# A nanobody against the toxin RelE

The target is the addiction module toxin RelE from the Microgenomates group, possibly a single domain of the protein. The binder is a 124-residue nanobody.

Target sequence: MYEIILSPLAVKRYKRIGTKEQPKADRKIESLSNNPFIGKALSGEYKGRFSLRAWPLRIIYTIDREAQTVTIITINYRGSVYKN

Starting nanobody: QVQLQESGGGLVQAGGSLRLSCATSTHIGDFHTFAWFRQAPGKEREFVAVLRIITGRTDYANSVKNRFTISRDNAKNTVYLQMNSLKPEDTAVYYCAASGIPIFTRDREYFDNWGQGTQVTVSS

Predicted starting complex, target first:
């Protein structure tokens, strides 16, 4: 069972998510505690990160197997993660 | 602005029970995660229990597992710690902590809302 923490960026982004969308993010984040490998492993310059869809949101996270900890790096609306 | 107020501490004989309460000044659903920590004299504040409000998921320190239960009453905006089979080593100040973001962790550094604490003393 994995602990879940949020990076400072993820905290900032979470607080800006509308109250309708926050429960969706919560449920998806909770699922990572049971199995953090349900997301898509990223490659290239994002290697070591994972992506999980929580429509209309995308959750980016890392996994530390030794510490049994998932760190949520950022949460964004679809298409906004790479807007600049 | 948000205040957490613990109550229910006191003196109890070993083997006894106590229930601690943590009342919030706002609606309990404004928080995602509650926890209890404790601090014995001369020691660091240590994890006791954690609760995710929406899912009801819990975790416990090994030293209290099967003896302590974290729970809540949403109508009363209160989180509880039921402590059974108390031992002298459970003597500590017990703190309620809360977070408005969806963490689930034993690490006290991720909690930004804290109560003032309530003393629990377990005599042998």
């Amino acid at each position: 069972m994995y602990e879940i923490i949020l990076s400072p960026l993820a905290v900032k982004r979470y607080k800006r998510i509308g109250t309708k969308e926050q429960p969706k993010a919560d449920r998806k984040i909770e699922s990572l505690s049971n199995n953090p490998f349900i997301g898509k492993a990223l490659s290239g310059e994002y290697k070591g990160r994972f992506s999980l869809r929580a429509w209309p949101l995308r959750i980016i996270y890392t996994i530390d197997r030794e510490a049994q900890t998932v760190t949520i790096i950022t949460i964004n609306y679809r298409g906004s993660v790479y807007k600049n | 602005q948000v205040q957490l107020q613990e109550s229910g501490g006191g003196l109890v004989q070993a083997g006894g029970s106590l229930r601690l309460s943590c009342a919030t000044s706002t609606h309990i659903g404004d928080f995602h995660t509650f926890a209890w920590f404790r601090q014995a004299p001369g020691k660091e504040r240590e994890f006791v229990a954690v609760l995710r409000i929406i899912t009801g998921r819990t975790d416990y320190a090994n030293s209290v597992k099967n003896r302590f239960t974290i729970s809540r009453d949403n109508a009363k905006n209160t989180v509880y710690l039921q402590m059974n089979s108390l031992k002298p080593e459970d003597t500590a100040v017990y703190y309620c902590a809360a977070s408005g973001i969806p963490i689930f962790t034993r690490d006290r550094e991720y909690f930004d809302n804290w109560g003032q604490g309530t003393q629990v003393t377990v005599s042998s």

The site combines the target's N-terminal M1, the strand from E3 to L6, and helical residues including V11, Y14, D26, E30 and S33. Numbering runs sequentially along each chain and follows no antibody scheme. All structures and outcomes here are computed, and none is measured. Each trial makes one mutation in the parent, the best design so far.

## Trial 1: Y110E

Next to the parent, the Y110E variant is predicted to bind far worse. In CDR3, Y110 rests against the target's I5, whereas the glutamate variant has no reliable pose. A charged group is probably a poor cover for that hydrophobic side chain.

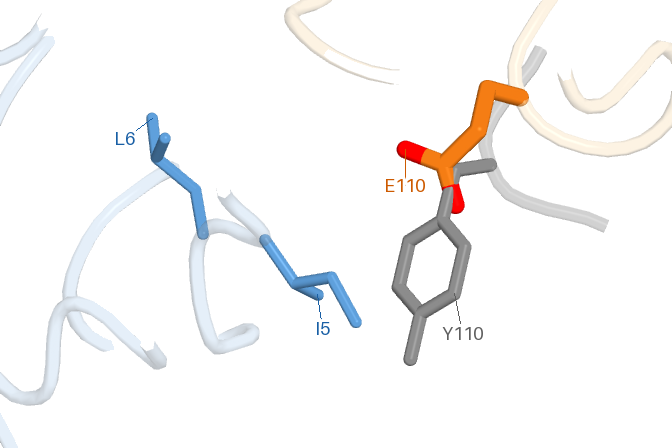
Y110E near the target's I5 and L6, with the old side chain gray, the new one orange and target residues blue. Each close-up shows one of several predicted models, with close polar atoms joined by dashes; the text counts only contacts that most of the models share.

## Trial 2: Y110R

The modelled Y110R complex holds together less tightly than the parent's. Arginine still reaches the target's I5, but the pose shifts. The binder gains contacts with P23, D26 and L6, while its F104 and T105 lose hydrogen bonds to the target's I4 and E3. Touching I5 seems insufficient to keep CDR3 aligned on the strand.

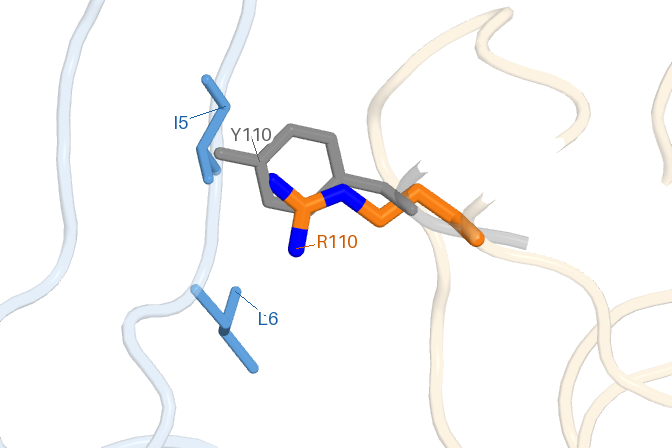
Y110R with the target's I5 and L6.

## Trial 3: R57E

The calculations indicate that R57E favors complex formation, and the variant becomes the parent. In CDR2, R57 lies against the target's M1, forms a salt bridge with E30 and hydrogen-bonds to S33. Glutamate keeps the M1 contact and hydrogen-bonds to N34 instead. The binder's R52 also trades its E30 salt bridge for a hydrogen bond to S33. The contacts do not readily explain the gain, though removing one of two nearby arginines may ease repulsion.

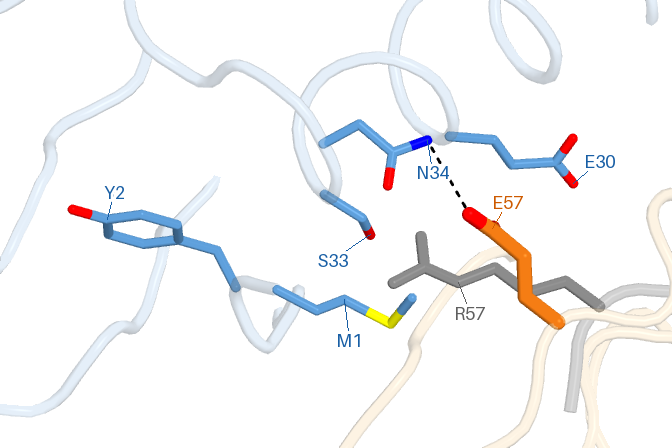
R57E with the target's M1, E30, S33 and N34.

## Trial 4: H32R

H32R strengthens predicted binding and is carried forward alongside R57E. In CDR1, histidine hydrogen-bonds to the target's Y14 and lies against D26. Arginine keeps both contacts, adding a hydrogen bond to Q22 and a salt bridge with D26, which the binder's I54 now touches too. A longer, positively charged side chain appears to suit this polar, acidic patch.

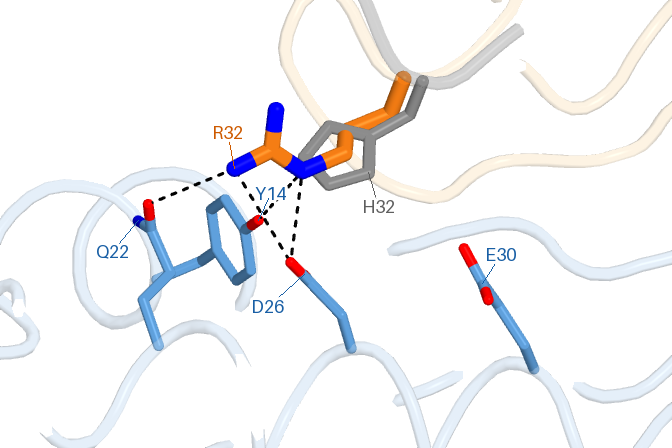
H32R with the target's Y14, Q22, D26 and E30.

## Trial 5: R32E

Compared with the parent, R32E is expected to bind far worse. The hydrogen bonds to the target's Y14 and Q22 and the salt bridge with D26 give way to an uncertain pose. Glutamate would put a negative charge beside D26, likely turning attraction into repulsion.

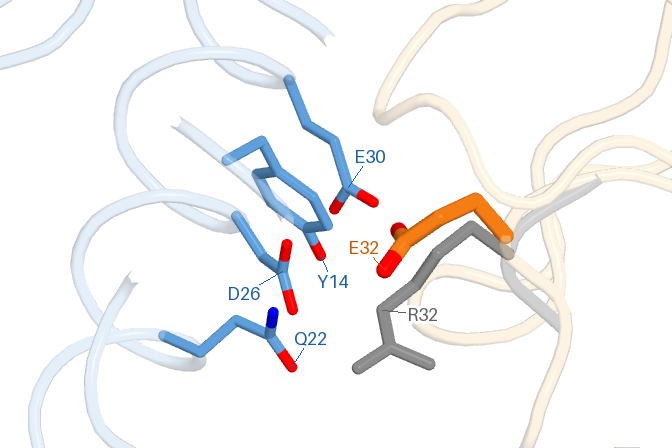
R32E laid onto the parent's pose, near the target's Y14, Q22 and D26.

## Trial 6: F104D

The F104D complex is predicted to be far looser than the parent's. In CDR3, F104 sits against the target's M1 and I4, and its backbone hydrogen-bonds to that of I4. With aspartate, no dependable pose emerges, plausibly because a small, charged side chain replaces a ring among nonpolar neighbors.

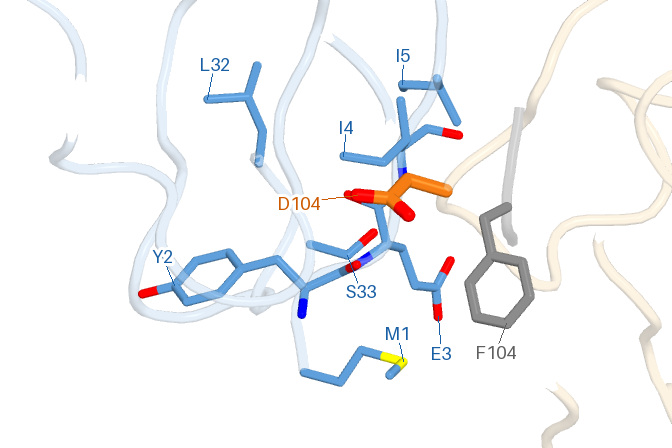
F104D laid onto the parent's pose, near the target's M1, E3, I4 and I5.

## Trial 7: F104N

In the calculations, F104N strongly disfavors complex formation. Asparagine preserves the backbone hydrogen bond with the target's I4 but loses the ring's packing against M1 and I4. Other contacts rearrange, with the binder's P102 leaving the target's I29 and its I54 meeting P23. Backbone pairing alone apparently cannot make up for the missing ring.

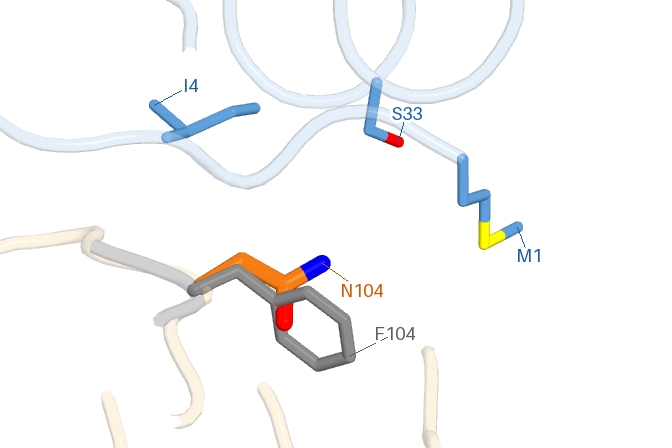
F104N with the target's M1, I4 and S33.

## Trial 8: R52N

R52N greatly weakens predicted binding. In the current parent's model, this CDR2 arginine lies along the target's E30, forms a salt bridge with it and hydrogen-bonds to S33. The asparagine variant cannot be placed reliably. The shorter, neutral side chain probably lacks the reach and charge to engage this helix.

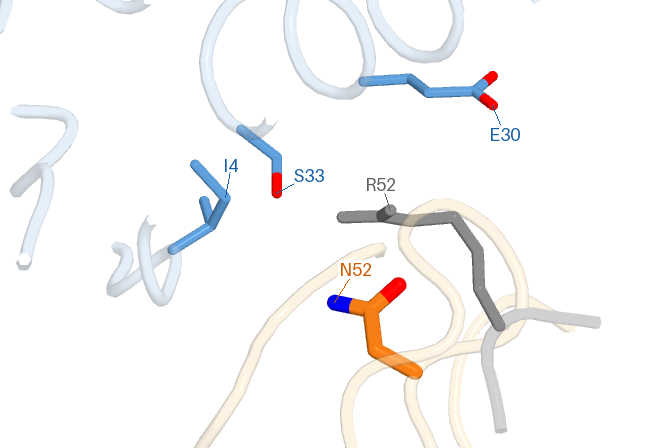
R52N with the target's I4, E30 and S33.

## Trial 9: R32L

Set against the parent, R32L is modelled as a far weaker binder, and its pose is unresolved. Leucine can reproduce neither arginine's hydrogen bonds to the target's Y14 and Q22 nor its salt bridge with D26. Together with R32E, this suggests that the position needs a hydrogen-bond donor, ideally a positive one.

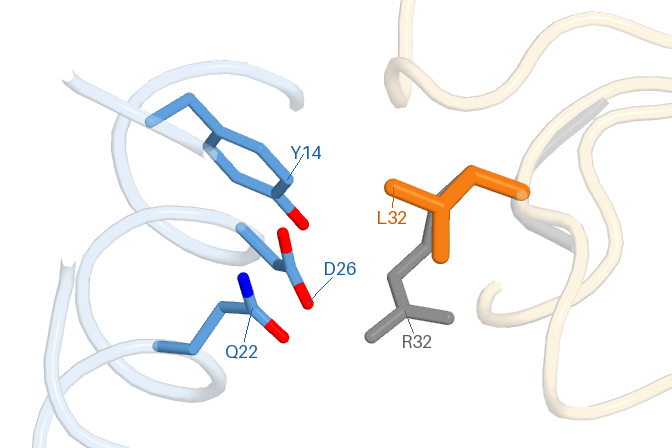
R32L laid onto the parent's pose, near the target's Y14, Q22 and D26.

## Trial 10: I101V

The I101V complex is computed to be tighter than the parent's, so the mutation joins R57E and H32R. Isoleucine and valine both nestle against the target's L6, V11 and Y14 from CDR3. The unchanged contacts leave the gain unexplained, although valine, one carbon smaller, may fit this hydrophobic patch more comfortably.

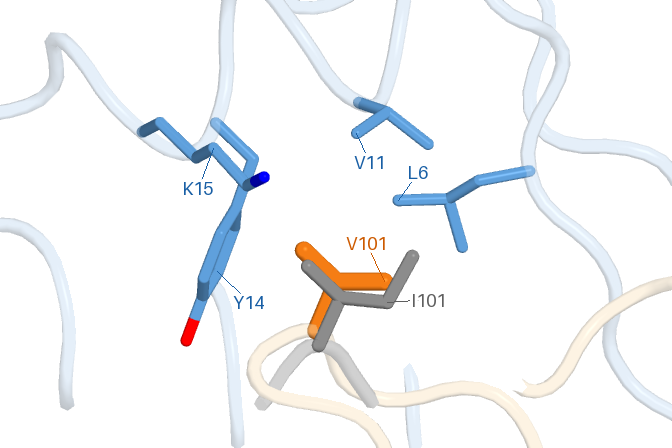
I101V with the target's L6, V11, Y14 and K15.

## Trial 11: G100L

The calculations find G100L roughly neutral toward complex formation, and the parent keeps its glycine. Either residue at this CDR3 position only grazes the target's Y14. The added hydrophobic bulk seems to find little target surface to cover.

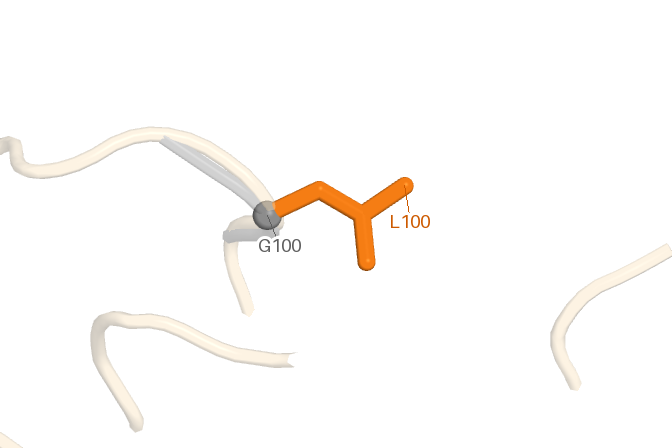
G100L, with no target residue close enough to be drawn.

## Trial 12: F104L

F104L sharply weakens predicted binding. Where phenylalanine packs against the target's M1 and I4 and pairs with the I4 backbone, leucine only brushes E3 and I4. The binder's R52, E57 and P102 also lose contacts with S33, M1 and I29, respectively. Since leucine is nonpolar too, the ring's size and flat shape probably matter as well as its hydrophobicity.

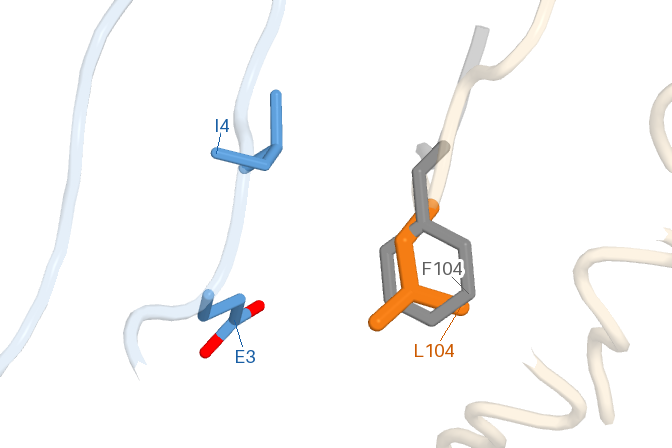
F104L near the target's E3 and I4, with the parent laid onto the new pose.

## Trial 13: T105N

Relative to the parent, T105N is predicted to bind far worse. In CDR3, threonine hydrogen-bonds to the target's E3 and touches both E3 and I5. Asparagine retains only the packing against E3, and the pose shifts, costing the binder's R32 its salt bridge with the target's D26. Threonine's hydroxyl and methyl seem well matched to a strand that presents an acid next to a hydrophobic residue.

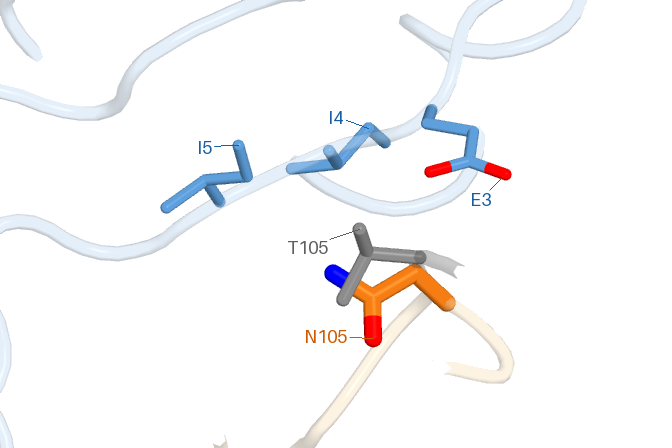
T105N with the target's E3, I4 and I5.

## Trial 14: Y110E

The modelled Y110E complex is far less tight than that of the parent, which now carries R57E, H32R and I101V. Tyrosine covers the target's I5, while glutamate makes no lasting target contact. The binder's R32 also loses its salt bridge with D26, despite new contacts elsewhere. The accumulated mutations do not appear to make this substitution tolerable.

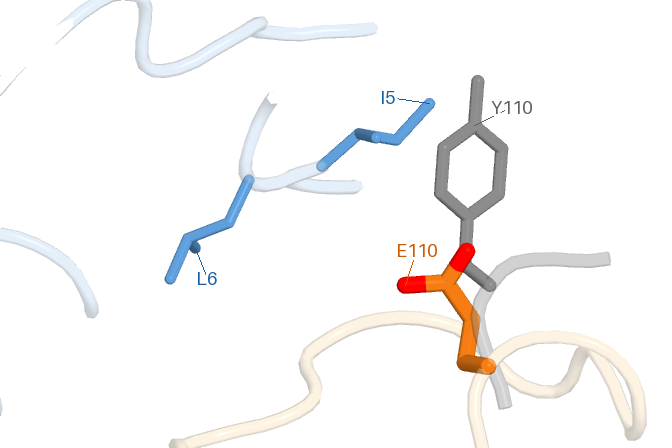
Y110E with the target's I5 and L6.

## Trial 15: I103E

The calculations indicate that I103E heavily disfavors complex formation. This CDR3 isoleucine leans against the target's I5, and the glutamate variant finds no trustworthy pose. A carboxylate would remove that nonpolar contact and may be costly to bury beside the strand.

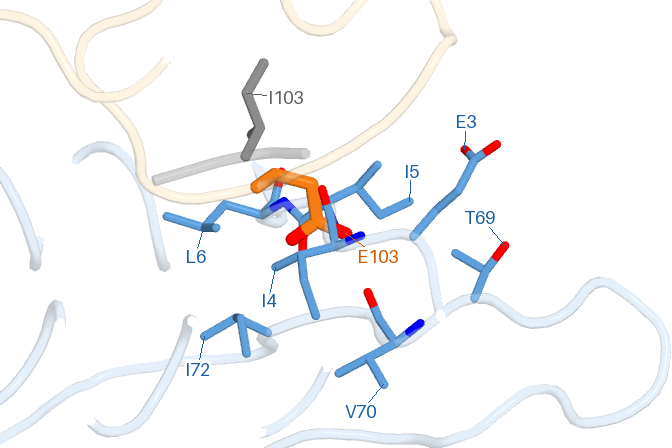
I103E laid onto the parent's pose, near the target's E3, I4, I5 and L6.

## Trial 16: I103F

I103F also weakens predicted binding by a large margin. Isoleucine's contact with the target's I5 again gives way to an unreliable pose. Phenylalanine is hydrophobic, so shape is the likelier problem: a bulky ring may not fit where the compact, branched side chain does.

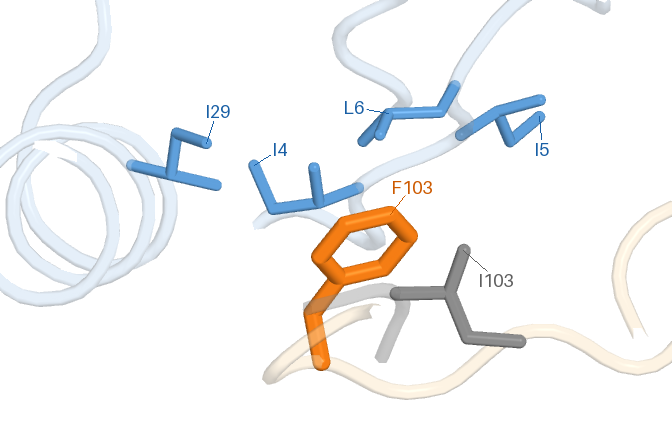
I103F with the target's I4, I5, L6 and I29.

## Trial 17: Y110V

Next to the parent, Y110V is expected to bind worse. Valine touches the target's I5 just as tyrosine does, so the contacts alone do not explain the loss. Across the variants at this position, keeping the I5 contact seems to limit the damage, while tyrosine's broad ring may cover it best.

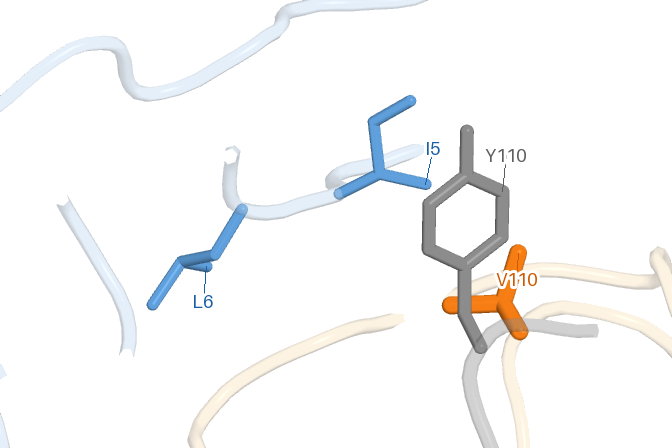
Y110V with the target's I5 and L6.

## Trial 18: F104N

With I101V now present, the F104N complex is again predicted to be far looser than the parent's. The backbone hydrogen bond to the target's I4 survives, but the side-chain packing against M1 and I4 does not. The binder's E57 also leaves M1, and its R52 swaps S33 for the D26 backbone. The ring may help hold neighboring CDR2 contacts in place.

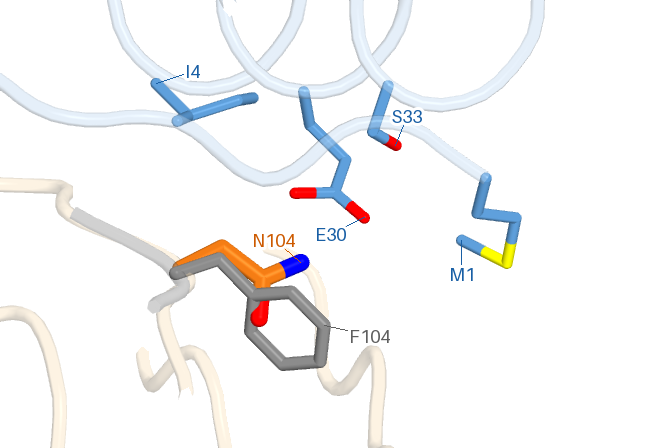
F104N with the target's M1, I4, E30 and S33.

## Trial 19: V101F

In the calculations, V101F disfavors complex formation, and valine stays. Phenylalanine keeps the contacts with the target's V11 and Y14 but exchanges L6 for K15, and the binder's R32 no longer packs against D26. Valine outperforms both isoleucine and phenylalanine, suggesting that space here is limited.

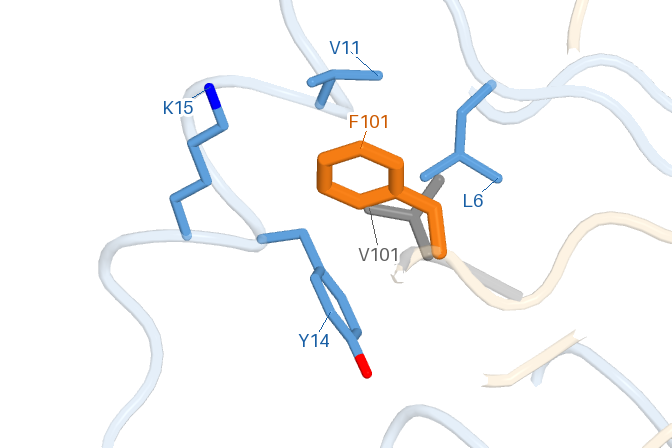
V101F with the target's L6, V11, Y14 and K15.

## The final design

The best design carries H32R, R57E and I101V. It is predicted to bind far better than the starting nanobody, and its interface is modelled with confidence.

Final nanobody: QVQLQESGGGLVQAGGSLRLSCATSTHIGDFRTFAWFRQAPGKEREFVAVLRIITGETDYANSVKNRFTISRDNAKNTVYLQMNSLKPEDTAVYYCAASGVPIFTRDREYFDNWGQGTQVTVSS

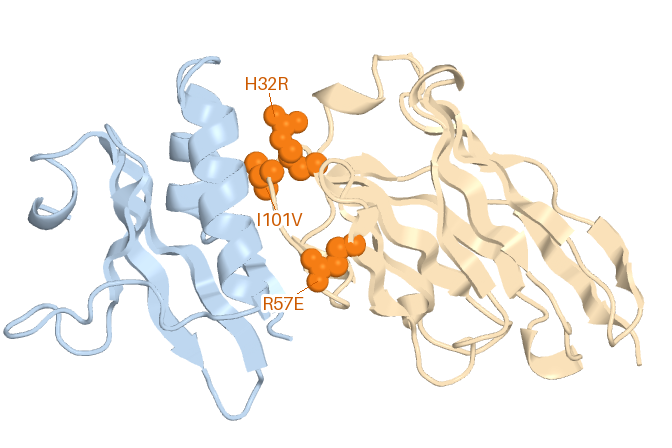
The final complex, with the target pale blue, the binder pale orange and the mutated side chains as orange spheres.

## What this target wants from a binder

The predictions favor a CDR3 fitted closely to the target's N-terminal strand. On the binder, that means phenylalanine at 104 against M1 and I4, with backbone pairing to I4, and threonine at 105 to serve both E3 and I5. The branched isoleucine at 103 and aromatic tyrosine at 110 complete the cover over I5. Every replacement tried at these positions weakens predicted binding, even the hydrophobic ones. Binder position 101 does best with a small nonpolar side chain against L6, V11 and Y14, while leucine at 100 adds no clear benefit.

Along the helices, the predictions favor long, positive side chains at binder positions 32 and 52, the first facing Y14, Q22 and D26 and the second E30 and S33. That preference is local, since position 57, beside the target's M1, does better with glutamate than with arginine.

The changes they disfavor are acidic residues at binder positions 32, 103, 104 and 110, a nonpolar residue at 32, a short neutral one at 52, bulky rings at 101 or 103, and the loss of the rings at 104 or 110.